# Fitting a nanobody to a helical face of a HIRAN domain protein

This site on an actinomycete HIRAN domain-containing protein mixes greasy helical surface with charged side chains. A binder has to cover the former without stranding the latter away from water.

Target: MGEANAYVRFQGTVRSPRGHFPGVFALVNNLAREGKLTAEQERFRRAGNDWYDAAYTDPSTVDPSVYDDRVNPGAVAWFKPTAVGLIARVGGYLEILAAHGVDCRLLRSADPGRVVYEDAHQVVVVPYERLAHLRL

Starting nanobody: QVQLVESGGGLVQVGGSLRLSCVVSGSVSIFASMGWYRQAPGKRREMVADIFFDGLSNYAGSVKGRFTISRDNAKKTSYLQMNNVKPEDTGVYYCRLLGLYEYWGQGTQVTVSS

Predicted structure:
Amino acid sequence: MGEANAYVRFQGTVRSPRGHFPGVFALVNNLAREGKLTAEQERFRRAGNDWYDAAYTDPSTVDPSVYDDRVNPGAVAWFKPTAVGLIARVGGYLEILAAHGVDCRLLRSADPGRVVYEDAHQVVVVPYERLAHLRL
Amino acid sequence: QVQLVESGGGLVQVGGSLRLSCVVSGSVSIFASMGWYRQAPGKRREMVADIFFDGLSNYAGSVKGRFTISRDNAKKTSYLQMNNVKPEDTGVYYCRLLGLYEYWGQGTQVTVSS
Repeated sequence: MGEANAYVRFQGTVRSPRGHFPGVFALVNNLAREGKLTAEQERFRRAGNDWYDAAYTDPSTVDPSVYDDRVNPGAVAWFKPTAVGLIARVGGYLEILAAHGVDCRLLRSADPGRVVYEDAHQVVVVPYERLAHLRL
Repeated sequence: QVQLVESGGGLVQVGGSLRLSCVVSGSVSIFASMGWYRQAPGKRREMVADIFFDGLSNYAGSVKGRFTISRDNAKKTSYLQMNNVKPEDTGVYYCRLLGLYEYWGQGTQVTVSS
């Protein structure tokens, strides 16, 4: 079901060693680190990463503890549904992942977890699964 | 060789309707977004509507509720349905495909007569 007011996250299907599903940007950056990207893909990644760095805020520059697993276990960012320009540019990253056989899922949720940071474009949430483990 | 060809432009009366089509030829990713931009005389090119591979769409505030974007992935085509057109909608309408690369059509003229 596509919900017009649902938050959006693109993430992998394989848990990292830290136990979370990496986001789309982390997945493409990992391919770059492994030297797997073509020249065209690397050019797109660099330009796209620069564009996103200018287009919205890194939450950790506002709240340094936001992604600290001891404070906010498993915290991950979701785009607001109104952040359509940010969402639209993900397509090229998905194209790169598909070319390398890396699965990436589009998740939609009106309530993805406990909000620990919010700005005009995004929320950072602690997923409810992680909150269940923290309840006494 | 990717090419984008717009069609369906022309003269339309204020309050009328017009449907634009953009056909993509060549090999393109299904993950590319398809969009429509417009440029009026003396103005910058502006976004009108954009649609993601899964059908999620976005609209400029000035056209929201009047224009509808859709896509047919099998035909590699996007459509812009323009309803209740206003004189401000006059301009050249460009199809845009954005993925790993950015592609533009040559444009199709829409003129809203009062």

Residues are numbered sequentially along each chain, without an antibody scheme. Nothing was measured: the structures were predicted, and each mutation's effect was inferred from the computed interface. Every variant was built on the best design so far, the template, and compared with it.

## The helical face and the Phe44 patch

The first variant changed nanobody Ser33 to Thr, Asn58 to Tyr and Leu100 to Met. Ser33 had grazed target Ala88, Asn58 had touched Val84, and Leu100 had lain against Gln41, Phe44, Glu95 and Ile96. It outperformed the start in silico and became the template. Thr33 hydrogen-bonded to Ala88's backbone, Tyr58 covered Pro81, Val84 and Ile87, and Met100 additionally reached Glu40 and Gly92. Fuller coverage probably helped, though no single mutation can be credited.

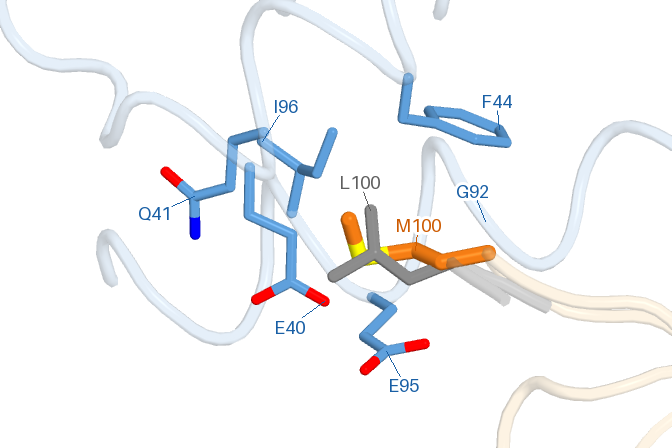
Leu100 to Met near Phe44, Glu95 and Ile96, with the old side chain gray, the new one orange and target residues blue. The close-ups each come from a single predicted structure, whose polar contacts are dashed; the text counts only contacts that most of the models share.

Met100 to Val shortened the side chain spanning that patch. Predicted binding was weaker. Valine kept Phe44, Gly92, Glu95 and Ile96 but lost Glu40 and Gln41, suggesting that reach matters here.

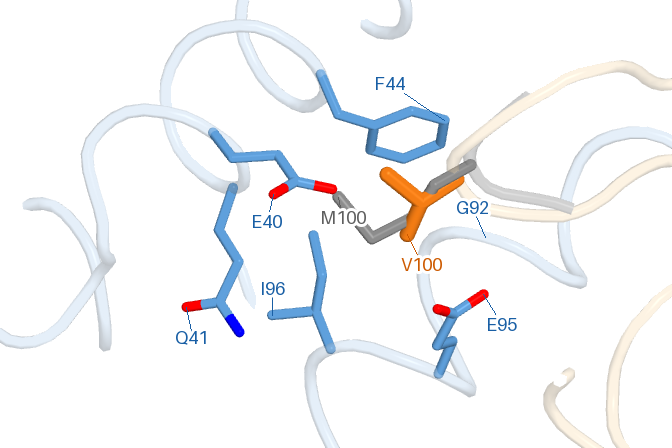
Met100 to Val beside target Glu40, Gln41, Phe44 and Ile96.

## Around Glu95, Ala88 and Arg108

Ser29 to Glu replaced a residue resting against target Glu95. Predicted binding was essentially unchanged, and the template stayed. Glu29 sat near a like charge, perhaps offset by new contacts from nanobody Ile30 and Phe31 to Glu95.

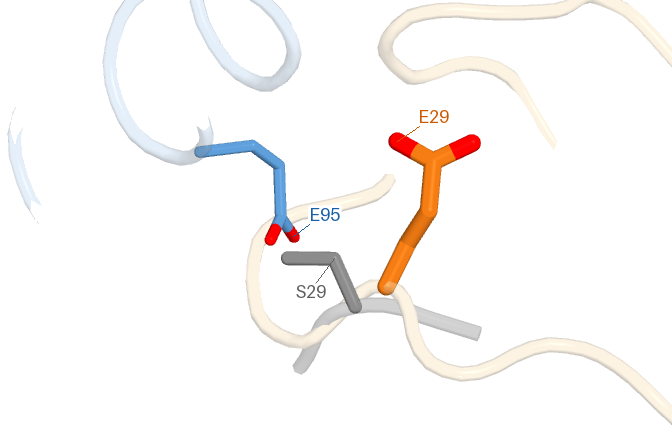
Ser29 to Glu next to target Glu95.

Asp50 to Leu altered a residue that only brushed target Ala88. This too was about neutral in silico and was not kept. Leucine settled against Val84 and Ala88, so added nonpolar contact did not guarantee a gain.

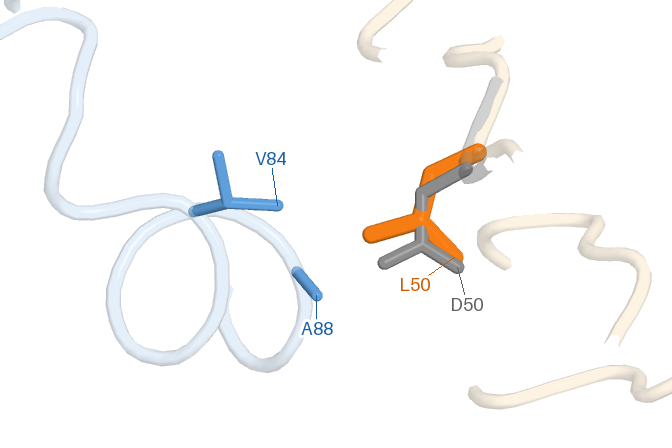
Asp50 to Leu with target Val84 and Ala88.

Next came Phe31 to Glu, Asp54 to Arg and Leu98 to Val. Phe31 had touched target Leu94 and Ala98, Asp54 had formed a salt bridge with Arg108, and Leu98 had met Ala88 and Arg89. The variant was predicted to bind far more weakly. Glu31 retained only Leu94, Arg54 replaced the salt bridge with a like charge, and Val98 hardly reached the helix. Any of these could have contributed.

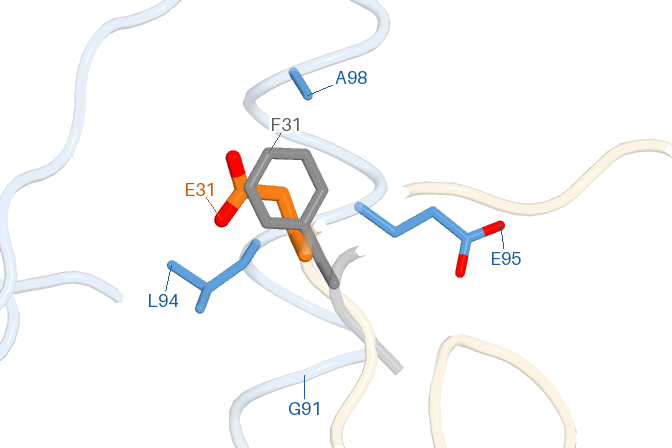
Phe31 to Glu near target Gly91, Leu94, Glu95 and Ala98.

## Along the helix from Pro81 to Glu95

Ser29 to Arg and Tyr58 to Lys changed the residues facing target Glu95 and the Pro81, Val84 and Ile87 patch, respectively. The pair underperformed badly in silico, with no reliable placement of the nanobody. Lysine plausibly suited that nonpolar patch poorly, but Arg29 may share the blame.

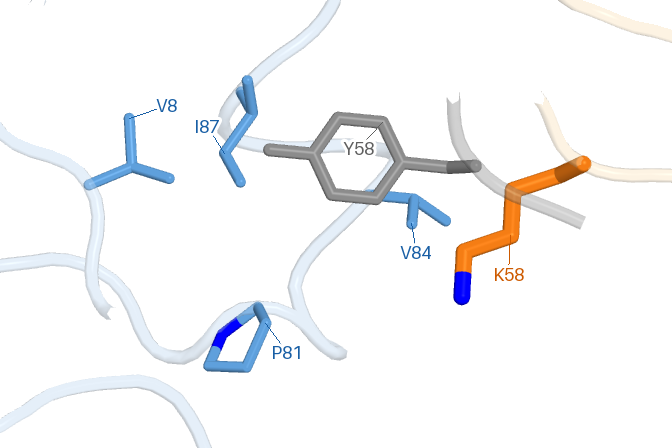
Tyr58 to Lys beside target Pro81, Val84 and Ile87.

Thr33 to Arg replaced the residue nestled against target Ala88 and bonded to its backbone. This was expected to hurt severely, and the binding mode became uncertain. Arginine was probably too large for such a close approach.

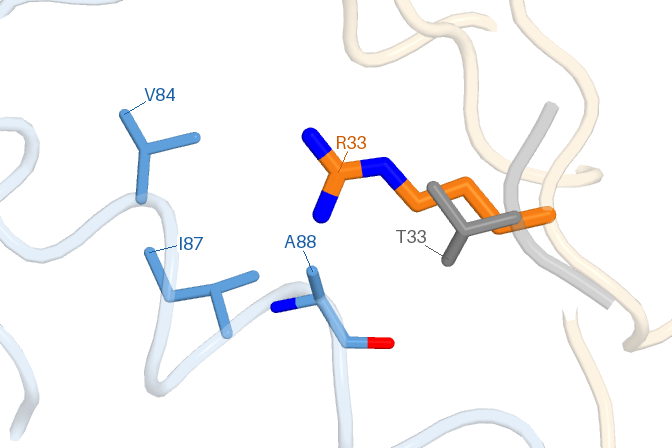
Thr33 to Arg near target Val84, Ile87 and Ala88.

Tyr58 to Val and Met100 to Asn altered the contacts with the Val84 and Phe44 patches together. Predicted binding was much weaker, with no dependable pose. Both replacements were shorter, and asparagine polar, so lost nonpolar coverage is a likely cause.

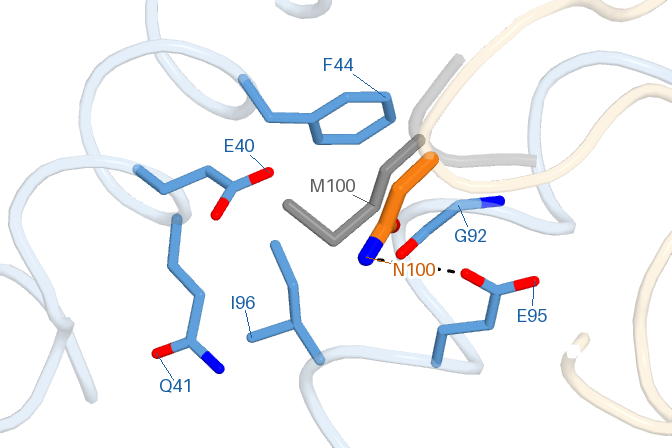
Met100 to Asn with target Phe44, Glu95 and Ile96.

Arg96 to Asp reversed the charge of a nanobody residue that merely skimmed target Ala88. The variant fell far behind in silico. Asp96 made no lasting target contact, and nanobody Phe53 lost target Leu94. Arginine's slight contact does not explain so large a loss.

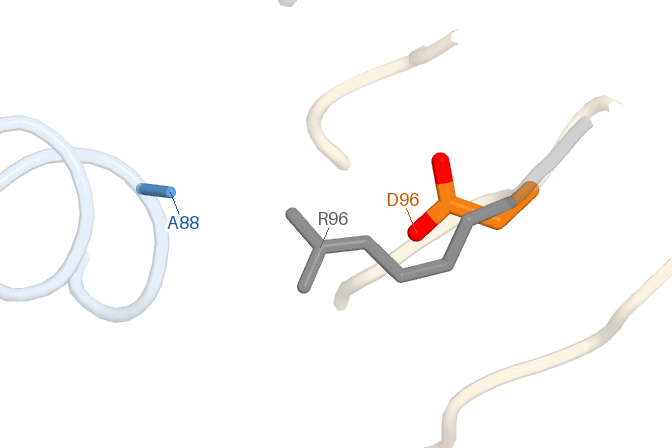
Arg96 to Asp near target Ala88.

## Leu94 and its neighbors

Ser29 to Tyr, Phe31 to His and Leu98 to Tyr changed residues touching target Glu95, Leu94 and Ala98, and Ala88 and Arg89, respectively. The combination was predicted to bind much more weakly. Tyr29 and His31 made only glancing contacts, and Tyr98 kept just Ala88. Thr33's hydrogen bond and Phe53's contact with Leu94 also vanished, suggesting that the new rings disturbed the fit.

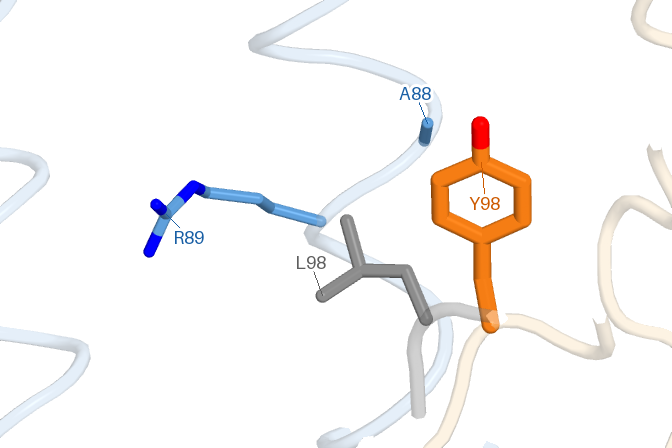
Leu98 to Tyr beside target Ala88 and Arg89.

Another variant combined Phe53 to Ser, Leu56 to Ser and Met100 to Leu, at residues facing target Leu94, Arg108 and the Phe44 patch. It underperformed greatly in silico and could not be placed with confidence. Leu100 had made contacts in the starting design, so suspicion falls more on the serines, particularly the loss of Phe53's ring.

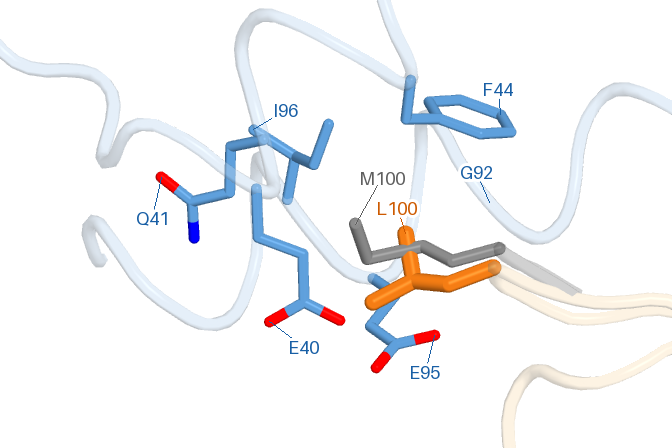
Met100 to Leu near target Phe44 and Ile96, with the variant laid onto the template's pose.

## Arg108 and the middle of the helix

Ser29 to Gly and Leu56 to Thr replaced residues lying against target Glu95 and Arg108. Predicted binding was stronger, and this became the template. Thr56 touched Ala4 and hydrogen-bonded to Arg108, plausibly a better partner for arginine than leucine was. Gly29 scarcely met Glu95, while nanobody Phe31 traded Ala98 for Gly91 and Glu95, and Thr33 lost its hydrogen bond. Either mutation could have driven the gain.

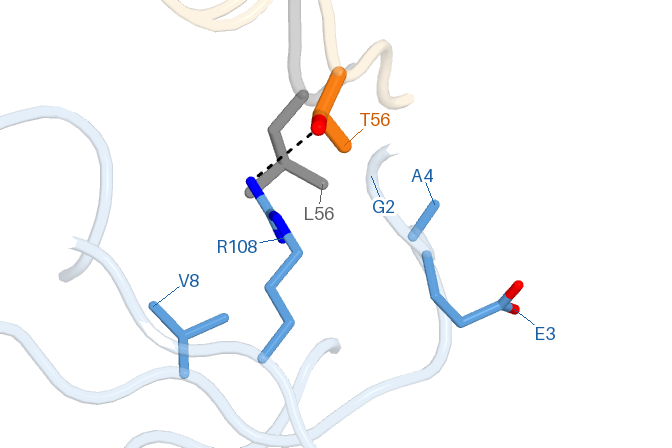
Leu56 to Thr with target Ala4 and Arg108.

Phe31 to Arg, Leu98 to Ile and Gly99 to Ala followed. Phe31 had covered target Gly91, Leu94 and Glu95, Leu98 had touched Ala88 and Arg89, and Gly99 had skirted Phe44, Gly92 and Glu95. The set was expected to hurt greatly, and no trustworthy pose emerged. Losing the aromatic ring or crowding the helix could account for it.

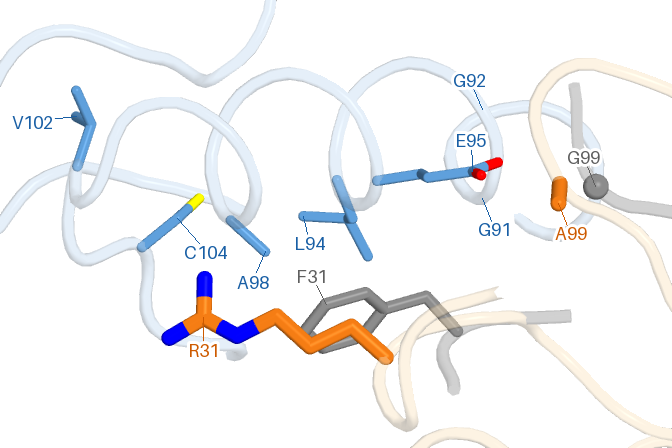
Phe31 to Arg and Gly99 to Ala around target Gly91, Gly92, Leu94 and Glu95.

Leu98 to Asp and Gly99 to Arg put charges at those same positions, beside target Arg89 and Glu95. Predicted binding dropped sharply, and the pose was unresolved. The charges looked complementary, but burying them, or fitting arginine into glycine's space, may have cost too much.

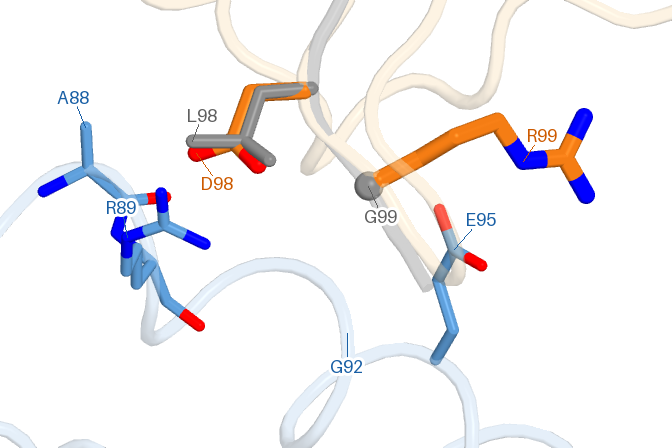
Leu98 to Asp and Gly99 to Arg near target Arg89 and Glu95, with the variant laid onto the template's pose.

## The Val84 end of the helix and the flanks

Phe52 to Leu shrank a side chain covering target Val84, Ile87 and Ala88. It outperformed the template in silico and was carried forward. Leu52 kept only Ile87, and nanobody Phe53 lost target Phe10 and Leu106. However, Thr33 regained its hydrogen bond, Phe31 regained Ala98, and framework Met47 reached Val84. The smaller residue may have let its neighbors seat better.

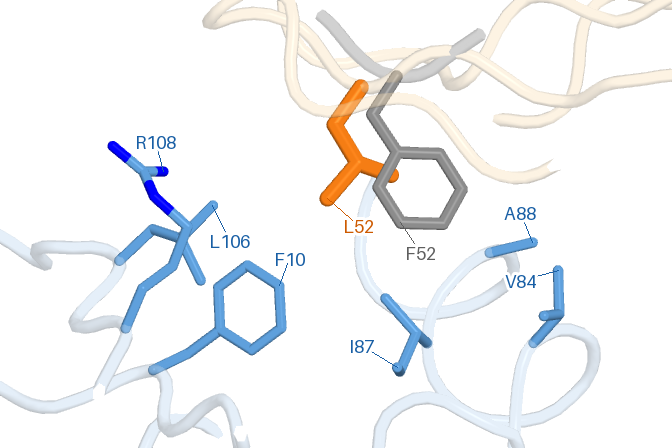
Phe52 to Leu beside target Val84, Ile87 and Ala88.

Arg96 to Phe changed the residue still only grazing target Ala88. The variant was predicted to bind far more weakly. Phe96 found no steady partner, while Met47 lost Val84 and Tyr58 lost Pro81. Since aspartate also fared badly, Arg96 may support the nanobody's own loop structure.

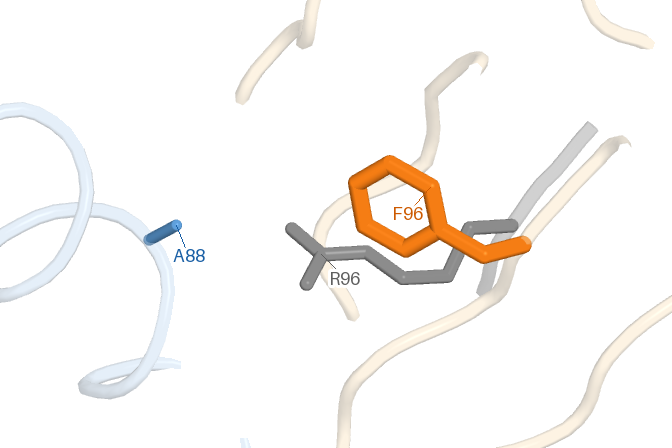
Arg96 to Phe near target Ala88.

Ser57 to Ala, Tyr58 to Ser and Met100 to Gln came together. Ser57 had brushed target Ala4, Tyr58 had covered Ala4, Pro81, Val84 and Ile87, and Met100 had spanned the Phe44 patch. The variant underperformed in silico. Ala57 had no steady contact, Ser58 retained only Val84, and Gln100 lost Glu40 and Gln41. Glutamine's side-chain hydrogen bond to Glu95 apparently could not make up the difference.

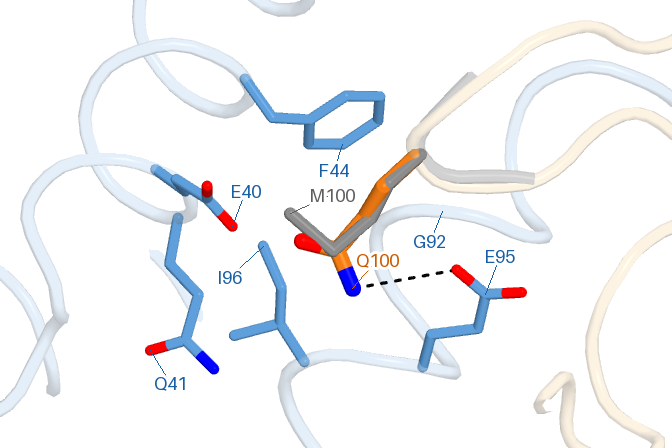
Met100 to Gln with target Glu40, Gln41, Phe44 and Glu95.

## The whole interface

The best design carried Ser29 to Gly, Ser33 to Thr, Phe52 to Leu, Leu56 to Thr, Asn58 to Tyr and Leu100 to Met. It was predicted to bind far more tightly than the start, with a confidently modelled interface.

Final nanobody: QVQLVESGGGLVQVGGSLRLSCVVSGSVGIFATMGWYRQAPGKRREMVADILFDGTSYYAGSVKGRFTISRDNAKKTSYLQMNNVKPEDTGVYYCRLLGMYEYWGQGTQVTVSS

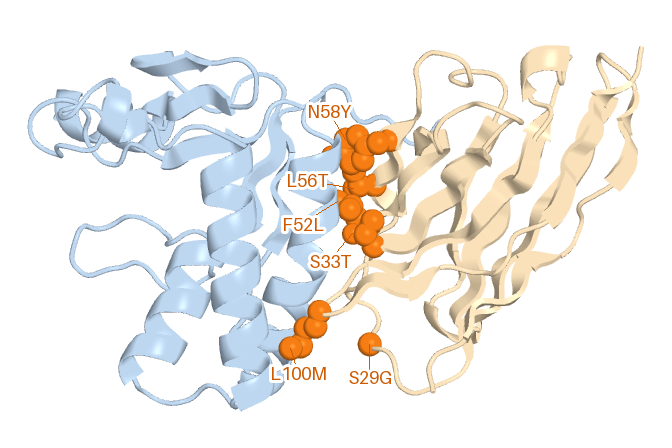
The final complex, with the target pale blue, the nanobody pale orange and side chains differing from the start as orange spheres.

The predictions favored nonpolar coverage of the target's helices: a long side chain like Met100 over Phe44 and Ile96, Tyr58 across Pro81, Val84 and Ile87, and Phe31 and Phe53 against Leu94. Near Ile87 and Ala88, they favored modest sizes, with Thr33, Leu52 and Leu98. Target Arg108 was paired with Asp54's salt bridge and Thr56's hydrogen bond. Many of these preferences rest on combined mutations, so they remain tentative.

The predictions argued against arginine at nanobody position 33, a short side chain at 100, and combinations that put charges at 31, 58, 98 or 99. They also favored keeping Arg96, despite how little of the target it touched.